# A computed nanobody interface on the periplasmic mercury ion-binding protein

## Starting design

The target is the periplasmic mercury ion-binding protein from Pseudomonadota, a small protein that binds mercury ions in the bacterial periplasm. The binder is a nanobody of 113 residues. Both chains are numbered sequentially, so the nanobody numbers do not follow an antibody scheme.

Target sequence: MARLPIFLALAFLVSPHAASAAERTVTLTVDNMYCEACPYMVKKAIEHVSGVSKVTVSFKDKTAVVVFDDAKAGVKDLTSAATNAGFPSALKS

Starting nanobody sequence: EVQLVESGGGVVQPGGSLRLSCVASRITVSLNMMAWYRQTPGNQRDWLATITPTGYTAYADSVKGRFTVSRDNAKNTVYLQMNSLRPEDTALYYCRDPRRGYWGQGTLVTVSS

Predicted complex (target, then binder):
């Protein structure tokens, strides 16, 4: 009489916690940001790089602060993504 | 001084398509970022799409997948292809040179059944 619908497909693939995950934070210079949509465009371009978890773009400072998994991406991947989108970029620190 | 002239607006049914044009003078569209905005009455202008000198394109989430920005460098013209139009796309559409801050006069798009 009672059916037990077991719908708990736990879609938590058991992601191992990123135990001691080496999230790295860098600051990039970002040139050519003279438009109100430019910070959004830079953010989207850098976010496409696999391993990027957060991008904070400062229009005033002409920078992007990027948090990423350095096992998946290098600084060159980040600067190339912004540069190829039309925003020349380099490591600041 | 820069001039931007938009055209191609009109009345279209929901689900329809329109292509807007922006003819530029005294600015080379292939060397500059060129952007599309729209405005509804009583609201500020909303960014829709940009094409950069490298040919990179970016879109607001509200139009991604439906609108495409492009250019024809020989005609010094920027285009906005609008597909799958909805009543909420009804607005005055502007082309912009963001570096210099110029706007066109706008072209009206009305999506109505």
């Amino acid at each position: 009489m009672a059916r037990l619908p077991i719908f708990l497909a736990l879609a938590f693939l058991v992601s191992p916690h990123a135990a001691s995950a080496a999230e790295r934070t860098v600051t990039l210079t970002v040139d050519n940001m003279y438009c109100e949509a430019c910070p959004y465009m830079v953010k989207k371009a850098i976010e496409h790089v696999s391993g990027v978890s957060k991008v904070t773009v400062s229009f005033k400072d002409k920078t992007a602060v990027v948090v990423f998994d350095d096992a998946k991406a290098g600084v060159k991947d980040l600067t190339s993504a912004a540069t190829n989108a039309g925003f020349p970029s380099a490591l600041k620190s | 001084e820069v001039q931007l002239v938009e055209s191609g607006g009109g009345v279209v049914q929901p689900g329809g398509s329109l292509r807007l044009s922006c003819v530029a003078s005294r600015i080379t569209v292939s060397l500059n970022m060129m952007a599309w905005y729209r405005q509804t009455p009583g609201n500020q202008r909303d960014w829709l799409a940009t094409i950069t000198p490298t040919g990179y394109t970016a879109y607001a989430d509200s139009v991604k997948g439906r609108f495409t920005v492009s250019r024809d460098n020989a005609k010094n013209t920027v285009y906005l292809q609008m597909n799958s139009l909805r009543p909420e796309d009804t607005a005055l559409y502007y082309c912009r040179d963001p570096r210099r801050g110029y706007w066109g006069q706008g072209t009206l798009v009305t999506v109505s059944s």

All structures and outcomes here are computed, not measured: a structure prediction model's score for the interface stands in for the effect of each change.

In the starting model, the nanobody covers a patch of the target made from the loop around Tyr34 to Glu36, the helix residues Ala37 to Met41, Lys44 and Ala45, and the stretch from Asn84 to Phe87. From CDR1, binder Met33 packs against the target's Tyr34, Cys38 and Phe87. CDR2 covers the target's Met41 with Thr50, Tyr56 and Ala58, while Thr52 and Thr54 hydrogen-bond to the backbone of Ala85 and Asn84. In CDR3, Arg99 lies against Tyr34. The framework adds Trp47 on Ala37 and Tyr40, Tyr37 hydrogen-bonded to Glu36, and Asp61 hydrogen-bonded to Tyr40.

## 1. Tyr56→Phe and Ala58→Met

Trial 1 changes two CDR2 residues of the binder, Tyr56→Phe and Ala58→Met. The pair is far less likely to bind, by the model, and the starting design remains the best so far. Before the change, Tyr56 packs on the target's Met41, Ala45 and Ala85, and Ala58 packs on Met41. Afterwards the model cannot place either new side chain with confidence. One plausible reason is size: methionine is much bulkier than alanine and may not fit at a close contact. The trial cannot separate the two changes.

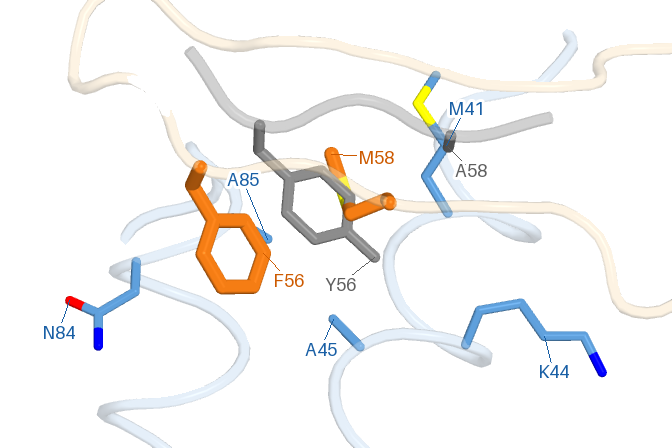
Close-up of Tyr56→Phe and Ala58→Met near the target's Met41, Lys44, Ala45, Asn84 and Ala85, with the old side chains gray, the new ones orange and the target's residues blue. Only one of the repeated predictions is pictured each time, with dashes for its possible hydrogen bonds; the text counts only contacts that most of the models share.

## 2. Pro98→Leu and Arg99→Thr

Trial 2 moves to CDR3, with Pro98→Leu and Arg99→Thr. The result is far inferior by the score, so the starting design is kept. Pro98 originally makes only marginal contact with the target's Tyr34 and Cys35, whereas Arg99 packs on Tyr34. The predicted placement of both replacements is unreliable. Threonine is much shorter than arginine and probably covers less of the Tyr34 ring, but the leucine may contribute to the loss as well.

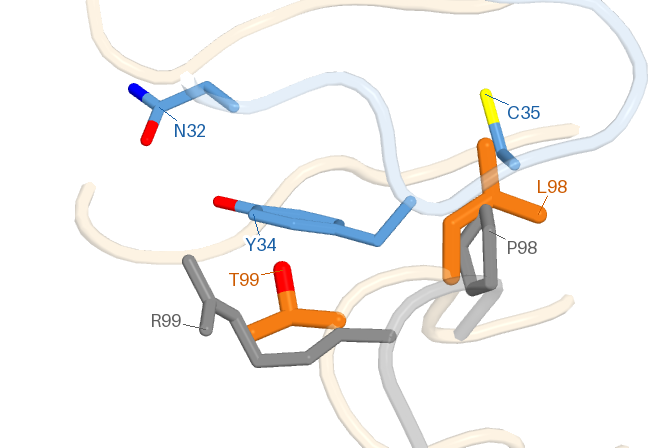
Close-up of Pro98→Leu and Arg99→Thr near the target's Asn32, Tyr34 and Cys35.

## 3. Tyr56→Ile and Arg99→Ser

Trial 3 combines Tyr56→Ile in CDR2 with Arg99→Ser in CDR3. It is far less likely to bind, by the model, and is not carried forward. Tyr56 starts out against the target's Met41, Ala45 and Ala85, and Arg99 against Tyr34. Neither new residue has a trustworthy position in the prediction. Isoleucine is greasy but lacks an aromatic ring, and serine is far shorter than arginine, so both sites probably lose contact surface. Their shares of the loss remain unknown.

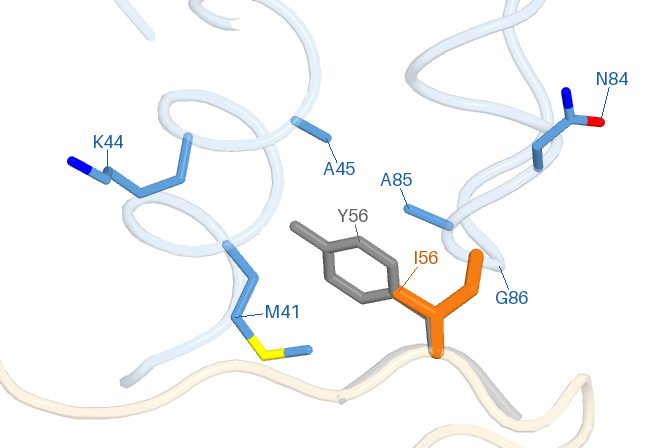
Close-up of Tyr56→Ile, laid onto the earlier design's pose, near the target's Met41, Lys44, Ala45, Asn84, Ala85 and Gly86.

## 4. Tyr56→Gln, Tyr59→His and Arg99→Lys

Trial 4 makes three changes: Tyr56→Gln and Tyr59→His in CDR2, and Arg99→Lys in CDR3. By the score the triple variant is inferior, and the starting design still stands. Gln56 keeps only Ala85 of the three target residues that Tyr56 touches. His59 loses the slight contact Tyr59 has with the target's Tyr40, while Lys99 still packs on Tyr34. Elsewhere, Trp47 and Asp61 lose their contacts with Tyr40, although Met33 and Thr50 gain packing on Cys35. A polar glutamine probably suits the largely nonpolar surface at Met41 and Ala45 less well than an aromatic ring.

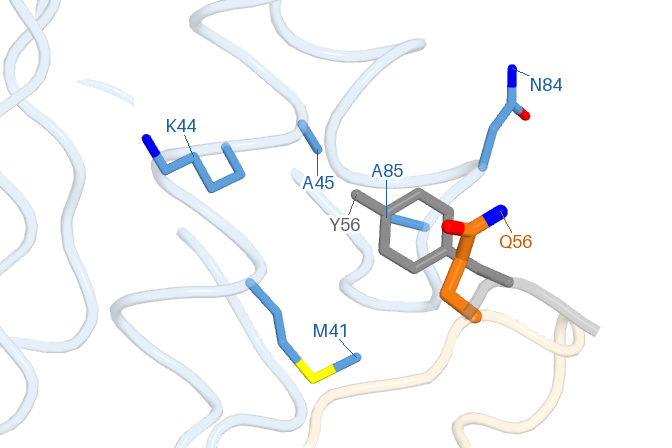
Close-up of Tyr56→Gln near the target's Met41, Lys44, Ala45, Asn84 and Ala85.

## 5. Ala58→Val

Trial 5 tests a single CDR2 change, Ala58→Val. The variant is less likely to bind, by the model, and the best design so far does not change. Ala58 packs on the target's Met41; Val58 keeps that contact and adds Tyr40. More contact therefore does not bring a better prediction here. The added bulk may crowd a site where alanine already fits.

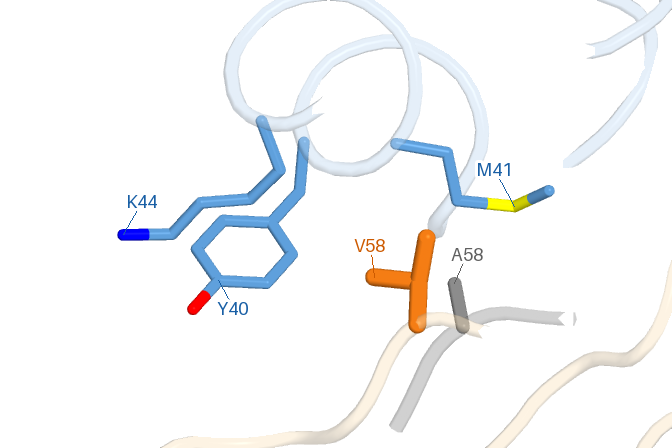
Close-up of Ala58→Val near the target's Tyr40, Met41 and Lys44.

## 6. Arg100→Ser

Trial 6 is another single change, Arg100→Ser in CDR3. It is superior by the score and becomes the best design so far. Neither the arginine nor the serine makes steady contact with the target, so any benefit must be indirect. Around it, the backbone of Met33 gains a hydrogen bond to Tyr34, and Pro98 now packs on Tyr34. In exchange, Tyr37 loses its packing on Glu36, and Tyr56 its packing on Met41. These mixed shifts do not clearly explain the gain.

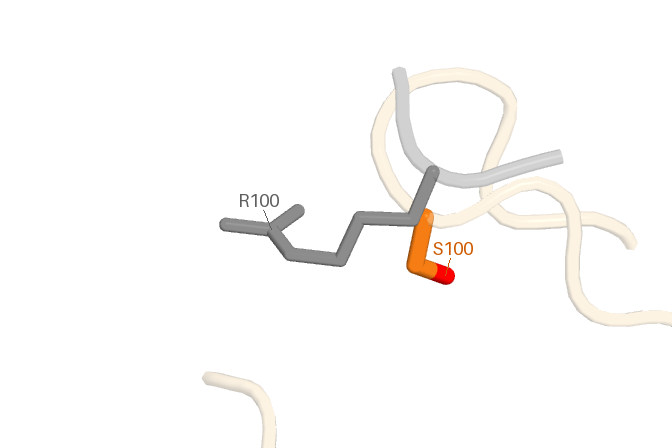
Close-up of Arg100→Ser, with no target residue close enough to be drawn.

## 7. Thr50→Gln and Thr57→Ile

Trial 7 changes two CDR2 threonines, Thr50→Gln and Thr57→Ile. This variant is more likely to bind, by the model, and replaces the previous best. Gln50 packs on the target's Met41 just as Thr50 does, and Ile57 only grazes that residue. The larger shifts come from their neighbours: Thr52 now packs on Met41 and Phe87, and Thr54 hydrogen-bonds to the backbone of Ala85. Met33's backbone hydrogen bond to Tyr34, Asp61's hydrogen bond to Tyr40 and Pro98's packing on Tyr34 disappear. The improvement may come from a better-seated CDR2, but it belongs to the pair, not to either change alone.

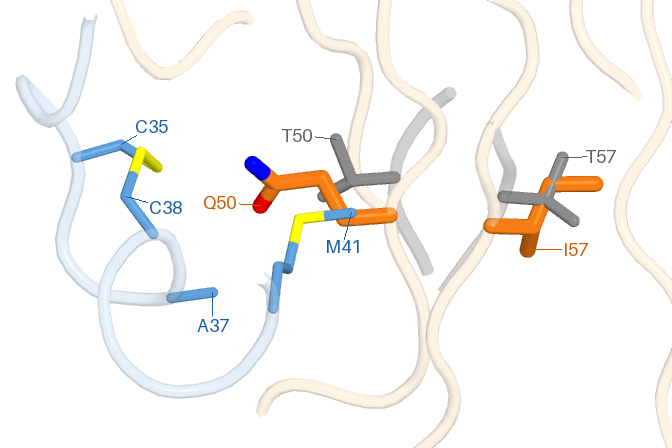
Close-up of Thr50→Gln and Thr57→Ile near the target's Cys35, Ala37, Cys38 and Met41.

## 8. Met33→Leu, Thr54→Gln and Tyr59→Asn

Trial 8 joins Met33→Leu in CDR1 with Thr54→Gln and Tyr59→Asn in CDR2. By the score it is far inferior, and the trial 7 design is retained. Met33 packs on the target's Tyr34, Cys38 and Phe87. Thr54 hydrogen-bonds to the backbone of Asn84 and Ala85 and packs on Gly86, and the backbone of Tyr59 hydrogen-bonds to Tyr40. None of the three replacements can be located with confidence. Glutamine is longer than threonine and may not fit Thr54's close position, though the blame cannot be assigned.

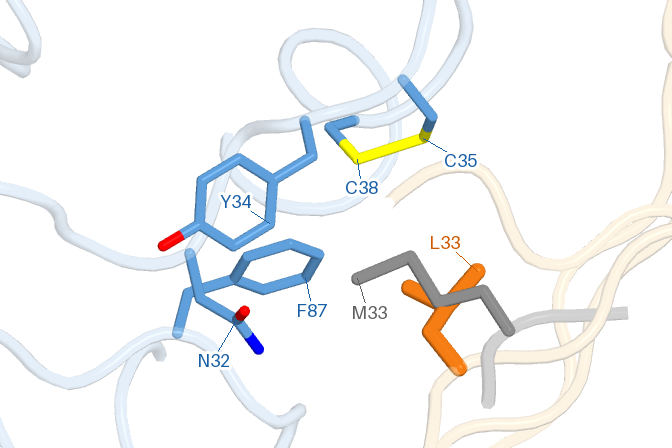
Close-up of Met33→Leu near the target's Asn32, Tyr34, Cys35, Cys38 and Phe87.

## 9. Gln50→Val and Tyr59→Ile

Trial 9 alters CDR2 again, with Gln50→Val and Tyr59→Ile. The pair is less likely to bind, by the model, so the best design so far is unchanged. Val50 keeps Met41 and adds Cys35, but Ile59 no longer makes the backbone hydrogen bond to the target's Tyr40. Trp47 also loses Tyr40, and Tyr56 loses Met41. The weaker hold on Tyr40 may explain the result, despite new packing by Met33 on Cys35, Thr54 on Asn84 and Pro98 on Tyr34.

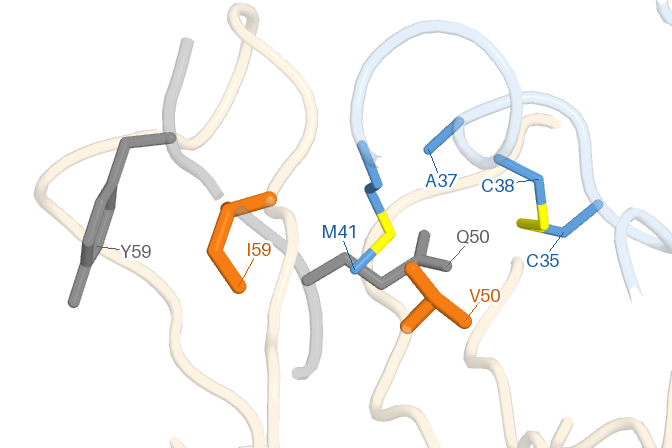
Close-up of Gln50→Val and Tyr59→Ile near the target's Cys35, Ala37, Cys38 and Met41.

## 10. Gln50→Thr and Pro98→Leu

Trial 10 pairs Gln50→Thr in CDR2 with Pro98→Leu in CDR3. It is far inferior by the score and is set aside. Both new residues keep the direct contacts of the old ones: position 50 on the target's Met41 and position 98 on Cys35. The losses lie nearby, where Met33 leaves Cys38 and Thr52 leaves Met41 and Phe87. Leucine lacks proline's rigid ring, which may let the CDR3 loop shift, but the trial does not isolate that effect.

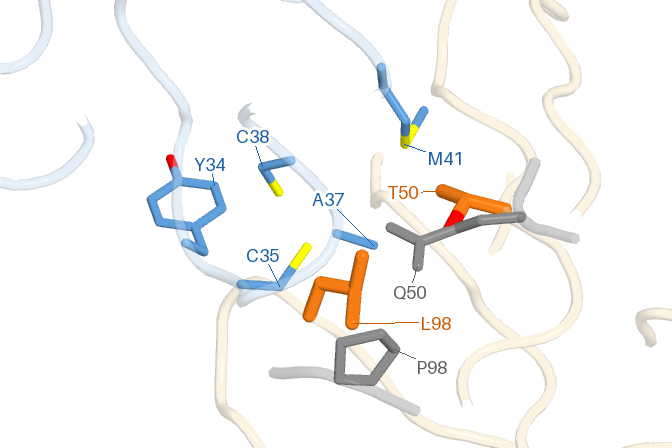
Close-up of Gln50→Thr and Pro98→Leu near the target's Tyr34, Cys35, Ala37, Cys38 and Met41.

## 11. Gln50→Thr and Ser100→Arg

Trial 11 returns two positions to their starting residues, Gln50→Thr and Ser100→Arg. The variant is less likely to bind, by the model, and the trial 7 design holds its place. Thr50 still packs on the target's Met41, and position 100 has no steady contact either way. Thr52 loses its packing on Met41, and Thr54 its hydrogen bond to the backbone of Ala85. The shorter threonine may support its CDR2 neighbours less well than glutamine, although the arginine could also contribute.

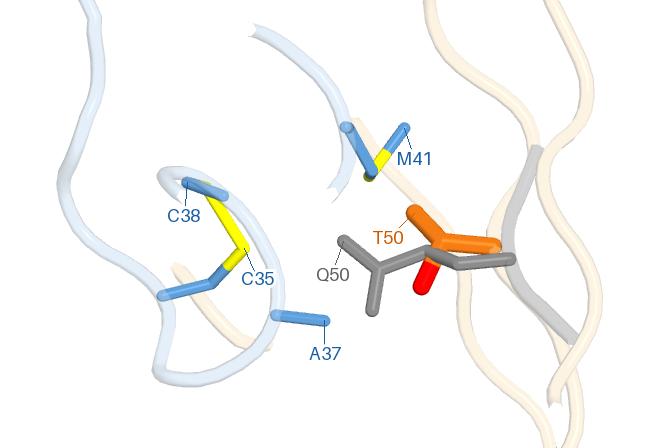
Close-up of Gln50→Thr near the target's Cys35, Ala37, Cys38 and Met41.

## 12. Ala58→Met

Trial 12 tests Ala58→Met alone. By the score it is far inferior, and the best design so far stays in place. Met58 packs on the target's Tyr40, Met41 and Lys44, where Ala58 touches only Met41. Yet Tyr56 loses its hydrogen bond to the backbone of Ala45, and the backbone of Tyr59 loses its own to Tyr40. The long side chain probably gains surface by pushing neighbouring contacts out of place.

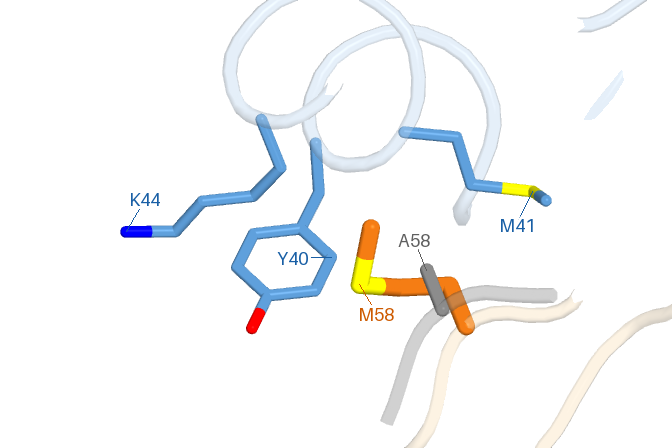
Close-up of Ala58→Met near the target's Tyr40, Met41 and Lys44.

## 13. Thr52→Asn, Tyr56→Phe and Arg96→His

Trial 13 combines Thr52→Asn and Tyr56→Phe in CDR2 with Arg96→His in CDR3. The triple variant is superior by the score and becomes the best design so far. Asn52 keeps Met41 and the hydrogen bond to the backbone of Ala85, but gives up Phe87. Phe56 loses the hydrogen bond to Ala45's backbone while extending its packing to Lys44 and His48. His96 drops a salt bridge with Glu36, a loss that the other changes may outweigh. Phenylalanine's fully nonpolar ring probably suits this packing site, but the trial does not isolate its effect.

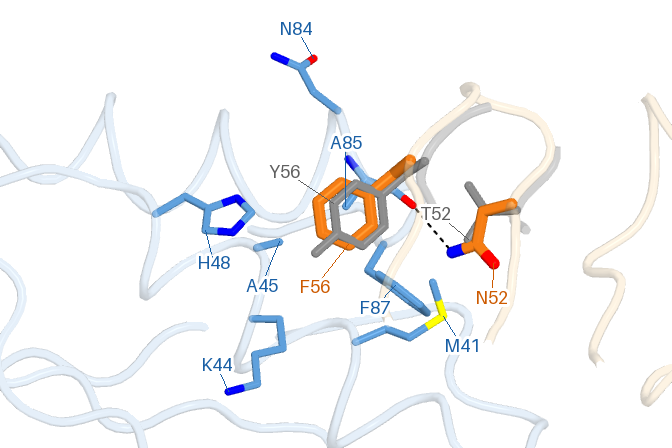
Close-up of Tyr56→Phe and Thr52→Asn near the target's Met41, Lys44, Ala45, His48, Asn84, Ala85 and Phe87.

## 14. Thr54→Asn and Tyr59→His

Trial 14 makes two CDR2 changes, Thr54→Asn and Tyr59→His. The pair is less likely to bind, by the model, and the trial 13 design is kept. Thr54 hydrogen-bonds to the backbone of the target's Asn84 and Ala85 and packs on both; Asn54 retains only the hydrogen bond to Asn84. His59 preserves the backbone hydrogen bond to Tyr40. Asparagine lacks threonine's methyl group, which may account for the lost packing.

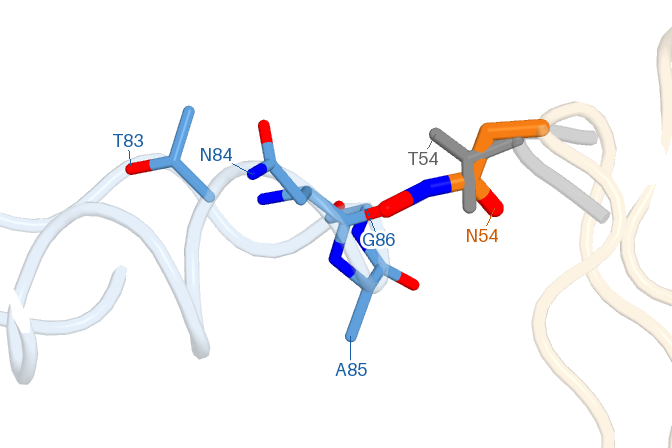
Close-up of Thr54→Asn near the target's Thr83, Asn84, Ala85 and Gly86.

## 15. Thr54→Val, Phe56→Tyr and Tyr59→Trp

Trial 15 changes three CDR2 residues: Thr54→Val, Phe56→Tyr and Tyr59→Trp. The outcome is far inferior by the score, and the trial 13 design remains the best. Val54 packs on the target's Ala85 and Gly86 but loses both backbone hydrogen bonds, since its side chain has no polar group to form them. Tyr56 regains the hydrogen bond to Ala45's backbone but gives up Lys44 and His48. Trp59 keeps the backbone hydrogen bond to Tyr40. The missing hydrogen bonds at position 54 are a likely part of the loss, not a proven sole cause.

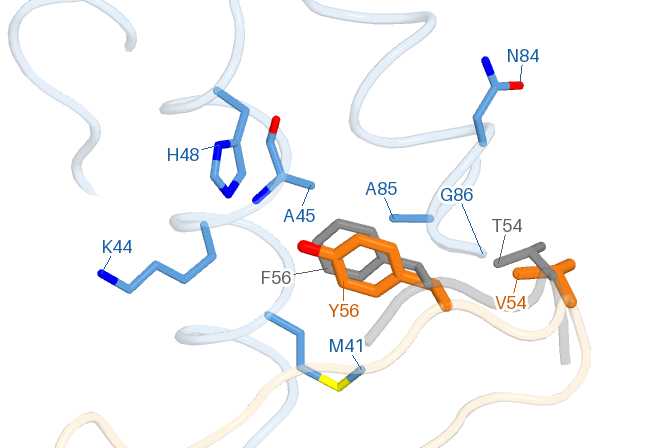
Close-up of Phe56→Tyr and Thr54→Val near the target's Met41, Lys44, Ala45, His48, Asn84, Ala85 and Gly86.

## 16. Phe56→Val and Arg99→Lys

Trial 16 pairs Phe56→Val in CDR2 with Arg99→Lys in CDR3. It is far less likely to bind, by the model, and is not adopted. Phe56 packs broadly on the target's Met41, Lys44, Ala45, His48 and Ala85, and Arg99 packs on Tyr34. The model gives no dependable position for either replacement. Valine is smaller and has no aromatic ring, so it probably cannot cover the same surface; the effect of lysine remains unresolved.

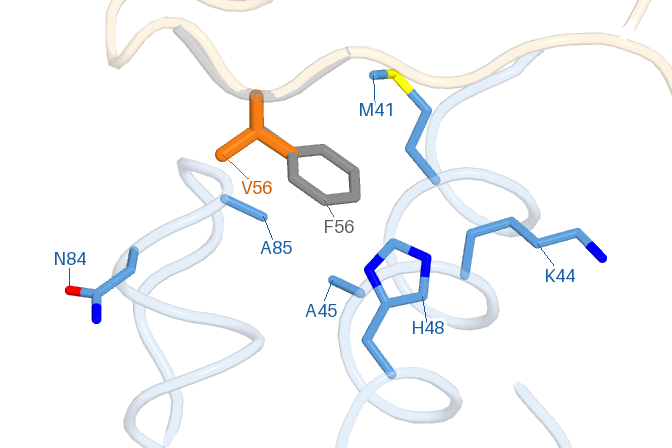
Close-up of Phe56→Val, laid onto the earlier design's pose, near the target's Met41, Lys44, Ala45, His48, Asn84 and Ala85.

## Final design

The overall best is the trial 13 design, which is far superior to the starting design by the score. It carries Gln50, Asn52, Phe56, Ile57, His96 and Ser100, and its predicted interface is confident.

Final nanobody sequence: EVQLVESGGGVVQPGGSLRLSCVASRITVSLNMMAWYRQTPGNQRDWLAQINPTGFIAYADSVKGRFTVSRDNAKNTVYLQMNSLRPEDTALYYCHDPRSGYWGQGTLVTVSS

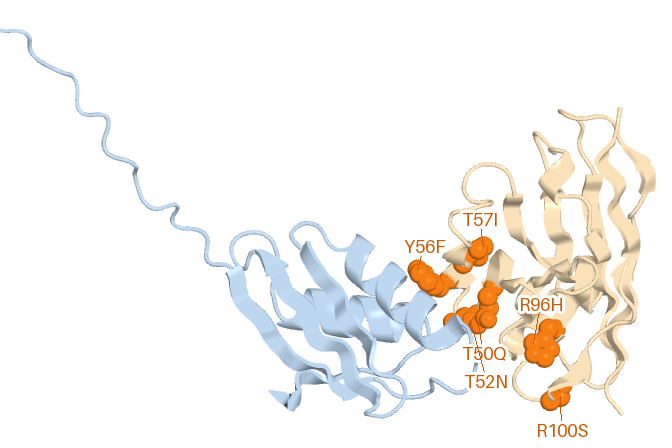
The whole final complex, with the target pale blue, the binder pale orange and the side chains that differ from the start shown as orange spheres.

## What this target wants from a binder

The predictions favor a nonpolar, aromatic CDR2 centred on the target's Met41. Binder position 56 wants a broad ring: phenylalanine is in the best design, tyrosine serves in earlier ones, and every variant with isoleucine, glutamine or valine scores worse, always alongside other changes. Position 58 wants to stay small. This is the clearest lesson, because valine and methionine each score worse when tested alone, even while touching more of the target.

Beside that ring, side chains that reach the target's backbone are favored. Thr54 meets Asn84 and Ala85, and glutamine, asparagine and valine there all appear in inferior variants, though never alone. Asn52 hydrogen-bonds to Ala85 and belongs to the best combination. At position 50, glutamine looks preferable to threonine or valine, again only from combined changes.

Around the target's Tyr34 and Cys35, the predictions favor keeping Met33, Pro98 and Arg99. No replacement at these positions appears in an improved design, but none is tested alone. Position 100 touches nothing, yet serine alone improves on arginine, so residues outside the contact surface also deserve attention. What to avoid is bulk at position 58, loss of the ring at position 56, and the assumption that more contacts mean a better predicted binder.